The starting design is a nanobody (VHH) set against UPF0125 protein CBR65_16870 from Gammaproteobacteria. All structures and outcomes here are model predictions, not experimental results.

Target sequence: MADFDLITVEVAYALPHQQKIIELLVEPGTTALQAVERSGIVKIFPEIEITSARMGIFGQALGTKGLNPPDTYELHPGDRVEIYRPLKSDPKEARRKRAEKTKEADTGD

Starting nanobody: QVQLVETGGGLVQPGGSLRLSCTASGFTIAGNLITWYRQAPGKQRELVAVIYSDGTRTNYTDSVRGRFTISRDNTKNMVYLQMNSLKPEDTAVYYCNVNGPGSWGQGTQVTVSS

Co-folded model of the target and the binder:
Amino acid sequence: MADFDLITVEVAYALPHQQKIIELLVEPGTTALQAVERSGIVKIFPEIEITSARMGIFGQALGTKGLNPPDTYELHPGDRVEIYRPLKSDPKEARRKRAEKTKEADTGD
Amino acid sequence: QVQLVETGGGLVQPGGSLRLSCTASGFTIAGNLITWYRQAPGKQRELVAVIYSDGTRTNYTDSVRGRFTISRDNTKNMVYLQMNSLKPEDTAVYYCNVNGPGSWGQGTQVTVSS
Repeated sequence: MADFDLITVEVAYALPHQQKIIELLVEPGTTALQAVERSGIVKIFPEIEITSARMGIFGQALGTKGLNPPDTYELHPGDRVEIYRPLKSDPKEARRKRAEKTKEADTGD
Repeated sequence: QVQLVETGGGLVQPGGSLRLSCTASGFTIAGNLITWYRQAPGKQRELVAVIYSDGTRTNYTDSVRGRFTISRDNTKNMVYLQMNSLKPEDTAVYYCNVNGPGSWGQGTQVTVSS
């Protein structure tokens, strides 16, 4: 693999009761989005909206905290692109909604 | 279904030539990395040639460099391996693959007999 200037990466999509992991060979400079496209995982899980899907690597969401978004984040050997399920609510938003409900209940008394 | 079918193998004398074909169905080869591997009896499968996802860059293992040429025809959705100056050590089953290791086709046998 090193002699061919290729790296091994993975694309993963996890559901509550199952996980799909697809291994790829890609050239350096391949982006996370390109790997997702080439993996075919969207054909397996059509609910993934590839242009807007949230993705992470090693538990860090791409496009946040100084990390490039999926269409410009260049993969490193051994990276696993983790495709997040579409958000029903993110953890911070769920906490805010619960806090808002608590405030409403307190004030509505 | 993604499928790759290898053809063009055969029996050839040392110094001869063969052209292998890889026909893709269920996906378009444009934008994908396509590789040729080979596996000789009792040996591990080895990567011998690659055409990168941009469709223009290629690379080869040292033992075939200058003798083998990988190319592709996007309109026919096919990839080729032109093998010249064949040697007995090139005897193997040849496989094409898309985007790295996954499921393998049946391959095509190349036999170079002295």

Numbering runs sequentially along each chain, not by an antibody scheme. The binder's framework residues L47 and T61 and CDR2 residues V50 and N59 gather around target F4, while binder L33 and Y52 meet target L6. Binder Y52, N59 and S53 hydrogen-bond to target F4, D3 and E27, respectively. In CDR3, N99 pairs backbones with target strand residue L25, and P101 rests against that same residue. Each candidate is compared with the parent, the best design so far, initially this one.

The first candidate, L33→Y in CDR1, makes predicted binding much weaker. Leucine lies against target L6, whereas the tyrosine variant cannot be placed reliably. A bulky phenol may not fit this aliphatic contact.

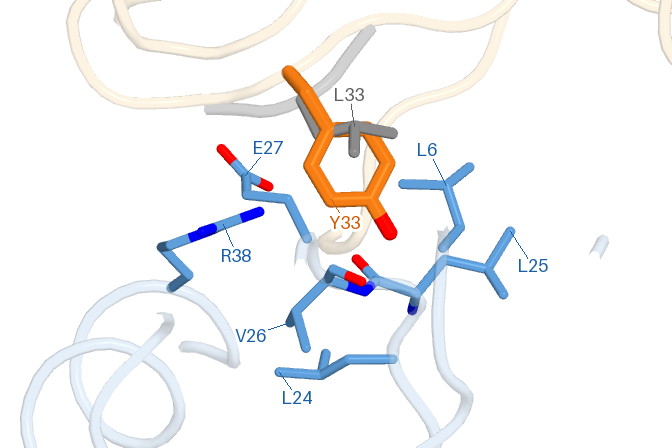
L33→Y laid onto the parent's pose near target L6 and L25, with the old side chain gray, the new one orange and target residues blue. Here and below, any dashes link polar atoms that lie close in one sampled model; only those that persist from model to model count as bonds in the text.

With Y52→L in CDR2, the modelled interaction gets much weaker. Leucine still meets target E27 but gives up tyrosine's contact with target L6 and hydrogen bond to the target F4 backbone. Binder S53 also loses its backbone bond to target E27. Tyrosine's reach and hydroxyl both seem useful.

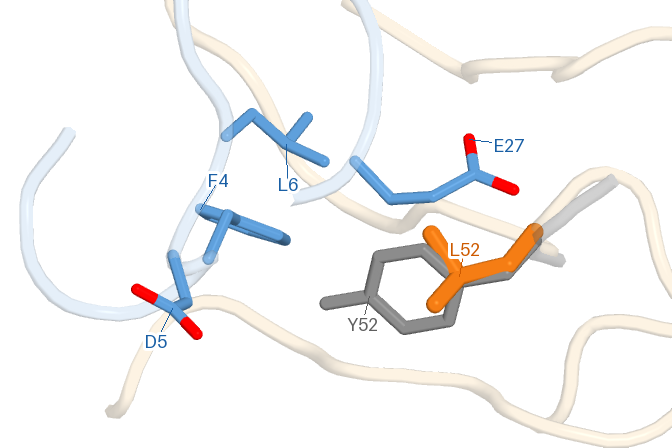
Y52→L beside target F4, L6 and E27.

G26→S/G31→E/N99→Y gives much weaker predicted binding and no dependable pose. The CDR1 glycines only graze target K43 and R38, while N99 hydrogen-bonds to the backbones of target L25 and R38. Disturbing N99 is a plausible cause, though not isolated here.

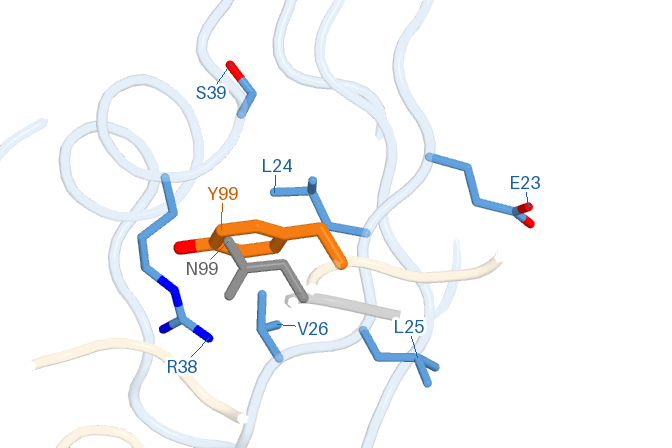
N99→Y laid onto the parent's pose near target L25 and R38.

Next, S53→Y leaves the modelled interaction far weaker. Serine bonds to target E27 through both backbone and side chain, but with tyrosine the placement becomes uncertain. The ring may be too large for this CDR2 position.

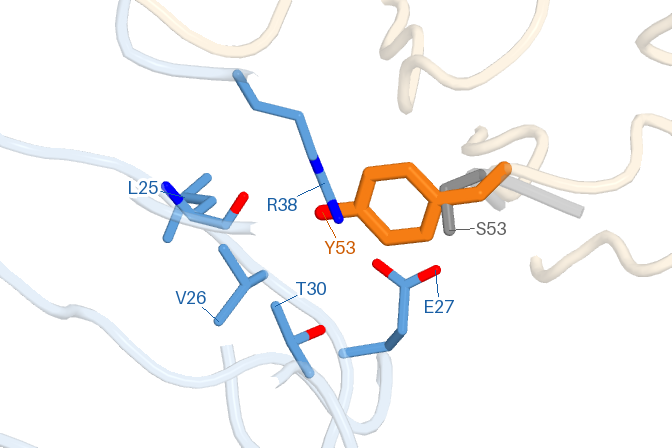
S53→Y laid onto the parent's pose near target E27 and R38.

Predicted binding is also much weaker for G26→Y/G31→D/L33→V, which has no trustworthy pose. Valine could fall short of target L6, and replacing the glycines could strain CDR1, but these effects cannot be separated.

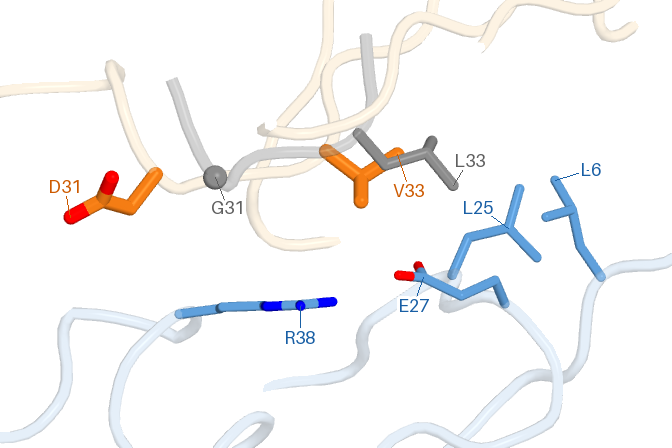
L33→V and G31→D near target L6 and R38.

R57→K in CDR2 makes the modelled interaction much weaker, leaving the binder's position unresolved. The charge is preserved and arginine only brushes target E27, so the contacts do not explain this.

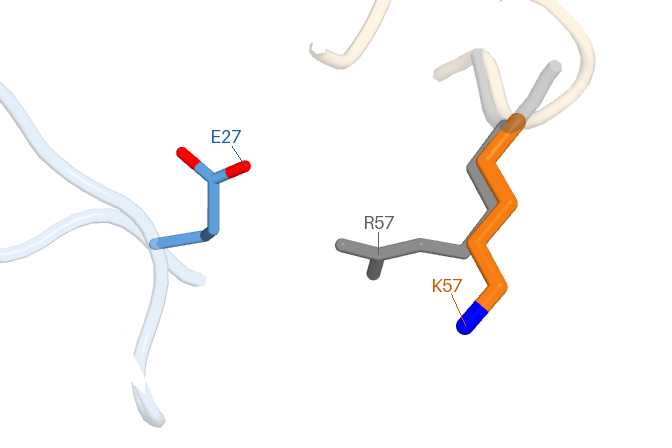
R57→K laid onto the parent's pose near target E27.

For N32→Q/I34→N/R57→K, predicted binding is again far weaker, with no reliable placement. In the parent's CDR1, N32 skims target R38 and I34 makes no lasting target contact. The lysine alone is already damaging, so little can be inferred about its companions.

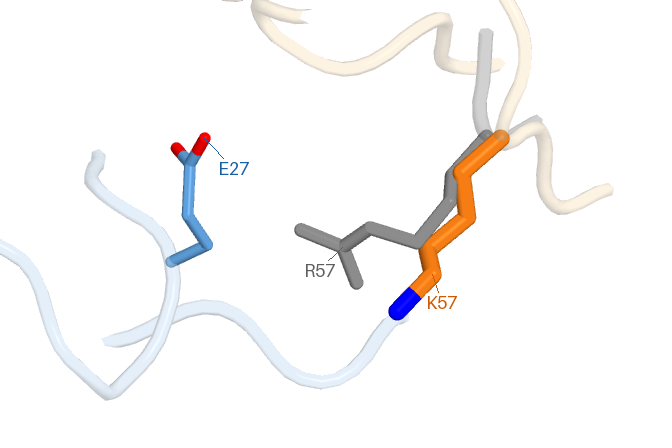
R57→K from this combination, laid onto the parent's pose near target E27.

Under Y52→N/D54→E/N59→Q, the modelled interaction gets weaker. Binder N52 loses tyrosine's hold on target F4 and L6, and E54 brings a like charge close to target E27. Binder Q59 moves its hydrogen bond from the backbone of target D3 to that of D5. Binder R57 gains a salt bridge with target D5 and V50 reaches target L6, apparently too little to compensate as binder S53 releases target E27 and L33 leaves target L6.

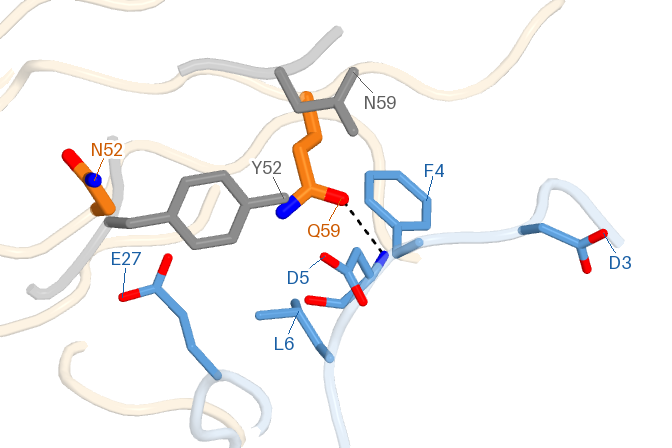
N59→Q and Y52→N beside target D3, F4, D5, L6 and E27.

Combining G26→A/S53→Y/N99→W makes predicted binding much weaker, and no convincing pose emerges. Large rings replace small residues that hydrogen-bond to target E27, L25 and R38. The tyrosine, harmful by itself, could account for the result.

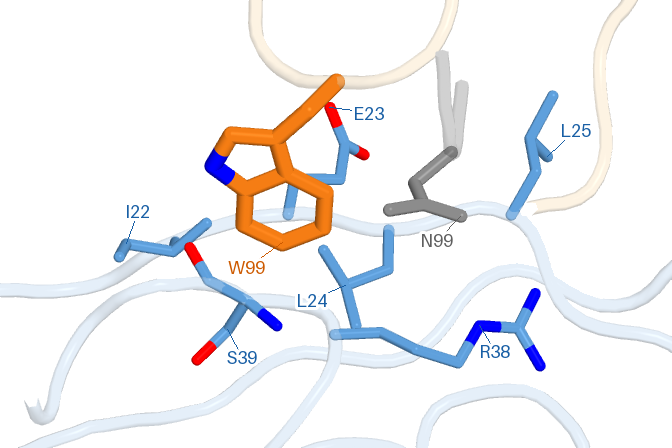
N99→W laid onto the parent's pose near target L25 and R38.

With F27→I/G55→P/P101→L, the modelled interaction gets stronger. Binder positions 27 and 55 make no sustained target contact before or after. At 101, proline's contact with target L25 gives way to leucine against target helix residue S39, and binder R57 gains a salt bridge with target D5. Leucine's reach may help, as may proline stiffening CDR2, but no substitution can be credited individually. This candidate becomes the parent.

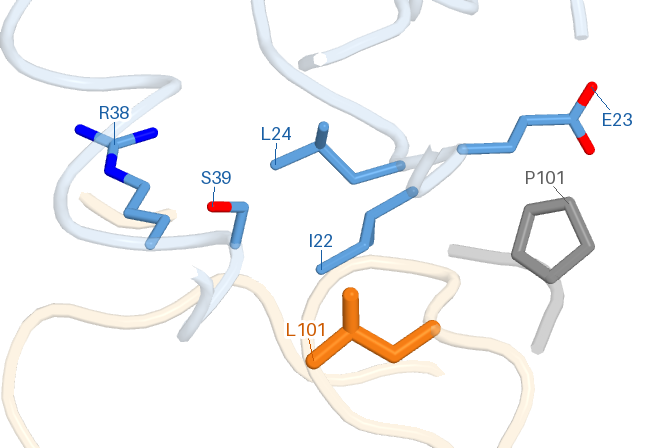
P101→L near target L24, R38 and S39, with the old binder laid onto the new pose.

On that parent, S53→I makes predicted binding stronger. Isoleucine keeps the backbone hydrogen bond to target E27 and trades serine's side-chain bond for packing against target E27 and R38. Binder R57 switches its salt bridge from target D5 to E27. A medium-sized hydrophobe probably suits the carbon stems of these charged residues better than a small hydroxyl or large ring. The substitution is carried forward into the new parent.

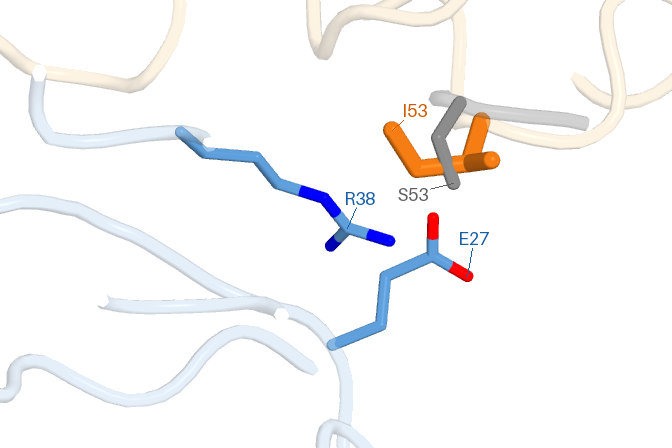
S53→I beside target E27 and R38, with the old binder laid onto the new pose.

Tested alone, N99→Y leaves the modelled interaction much weaker and the pose in doubt. Asparagine bonds to the backbones of target L25 and R38, and a ring probably cannot sit so close to both. This fits the earlier combinations carrying aromatics here.

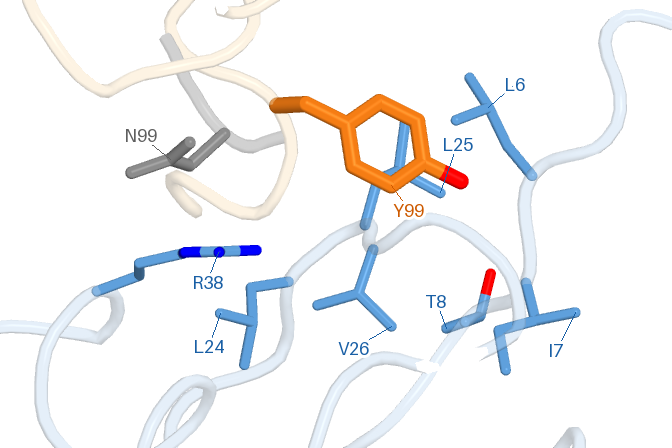
N99→Y laid onto the parent's pose near target L25, V26 and R38.

Predicted binding is far weaker with N32→F, for which no firm placement is found. Asparagine only grazes target R38, so the contacts offer little explanation; an effect on CDR1's shape is possible.

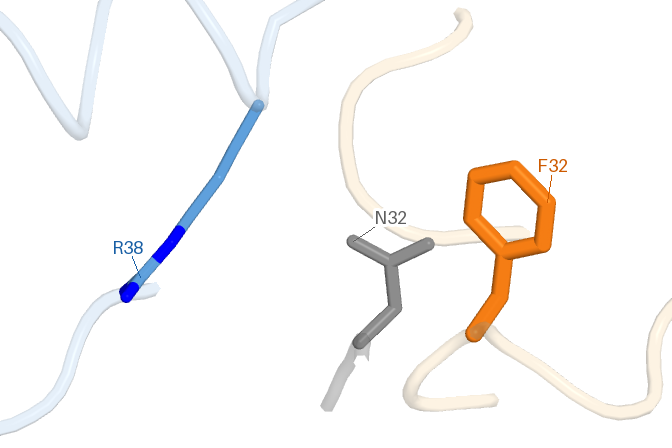
N32→F near target R38.

G100→Y in CDR3 makes the modelled interaction much weaker. Glycine skims target E23, L24 and L25, whereas tyrosine presses against target I22 and L24. Binder L101 leaves target S39 to pair backbones with target E23, and binder L33 gains target V26. However, binder N99 loses its hydrogen bonds to target L25 and R38, suggesting that the added bulk shifts the loop off a more valuable attachment.

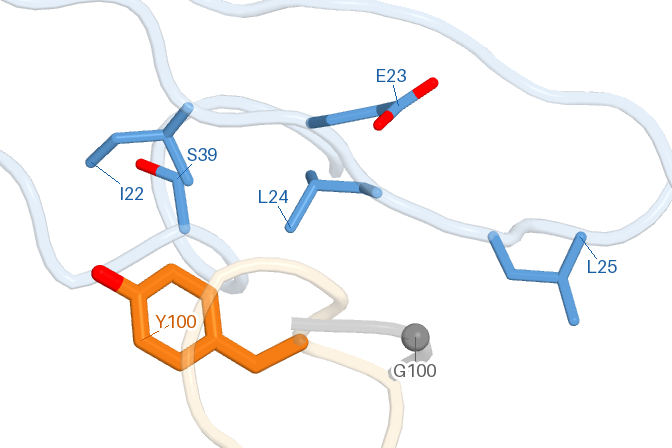
G100→Y beside target I22, L24 and L25.

For V50→L/Y52→Q/G100→L, predicted binding is much weaker and the pose is unreliable. These substitutions enlarge a residue against target F4, remove the ring against target L6 and add bulk beside the target strand. Any of them could contribute.

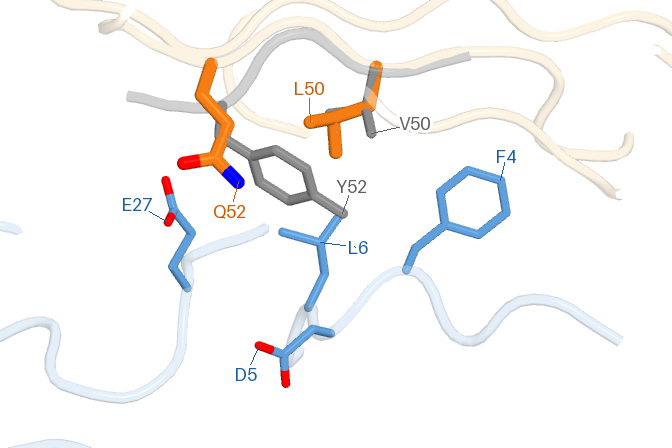
Y52→Q and V50→L laid onto the parent's pose near target F4, L6 and E27.

The modelled interaction gets weaker with I53→V/G100→L/L101→I. The shorter V53 retains target E27 but loses target R38. Binder L100 meets target L24 and S39, while I101 moves to target T8, E23 and L24, pairing backbones with E23. Binder L33 gains target V26, but N99 loses its bond to the target R38 backbone. The new contacts seem not to repay the loosened hold on R38.

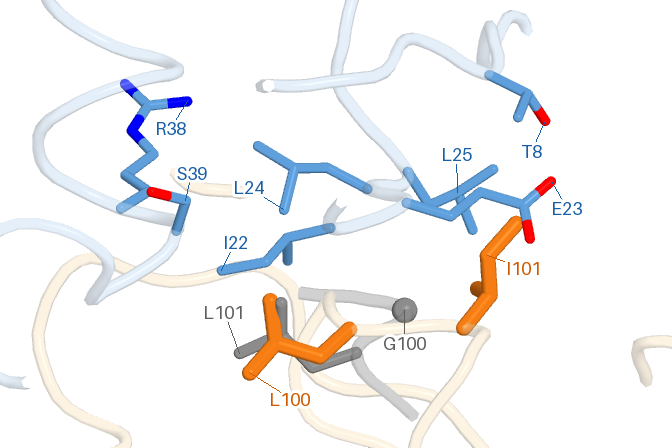
L101→I and G100→L beside target T8, E23, L24 and S39.

I53→L/D54→P/G102→P yields much weaker predicted binding. Leucine keeps target R38 but loses both packing and the backbone bond with target E27. Neither proline holds a target contact, and new ones from binder G26's backbone to target K43 and from binder N99 to target R38 do not make up the difference. Either leucine's shape or the neighbouring proline could be pulling CDR2 away from target E27.

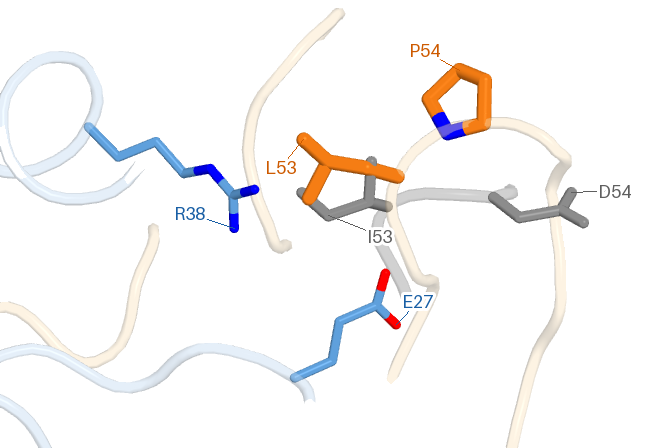
I53→L and D54→P near target E27 and R38.

The best design overall is the parent carrying F27→I/S53→I/G55→P/P101→L. Its predicted binding is much stronger than that of the starting design, and its interface is modelled with confidence.

Final nanobody: QVQLVETGGGLVQPGGSLRLSCTASGITIAGNLITWYRQAPGKQRELVAVIYIDPTRTNYTDSVRGRFTISRDNTKNMVYLQMNSLKPEDTAVYYCNVNGLGSWGQGTQVTVSS

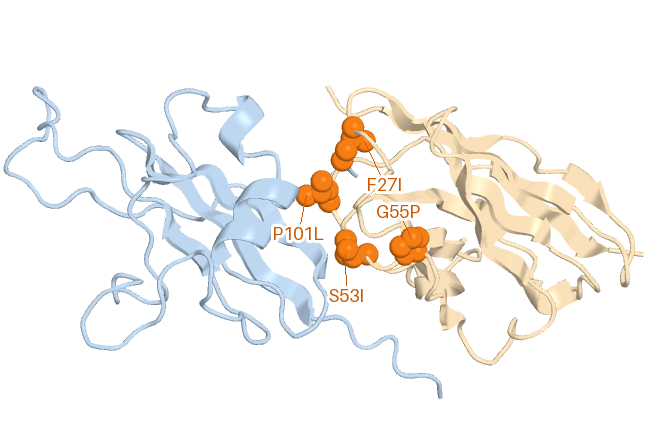
The whole final complex, with the target pale blue, the binder pale orange and side chains that differ from the start as orange spheres.

Against this target, the predictions favor covering exposed hydrophobic residues while preserving backbone hydrogen bonds. Binder L47, V50, N59 and T61 surround target F4, with N59 also bonding to the target D3 backbone, although none of these is tested alone. Binder position 33 favors leucine against target L6 and L25. Position 52 favors tyrosine, which spans target L6 and E27 and bonds to the target F4 backbone.

Around target E27, the preferred arrangement is isoleucine at binder 53, keeping its backbone bond while reaching target R38, and arginine at binder 57 for the salt bridge. In CDR3, the predictions favor compact, polar N99 bonded to the backbones of target L25 and R38, followed by G100. Binder L101 against target S39 is supported only together with I27 and P55.

The predictions argue against new aromatic rings at binder 32, 33, 53, 99 and 100, lysine at 57 and, less certainly, acidic side chains brought close to target E27. Extra contacts tend not to pay when they cost the hydrogen bonds made by binder positions 52, 53 and 99.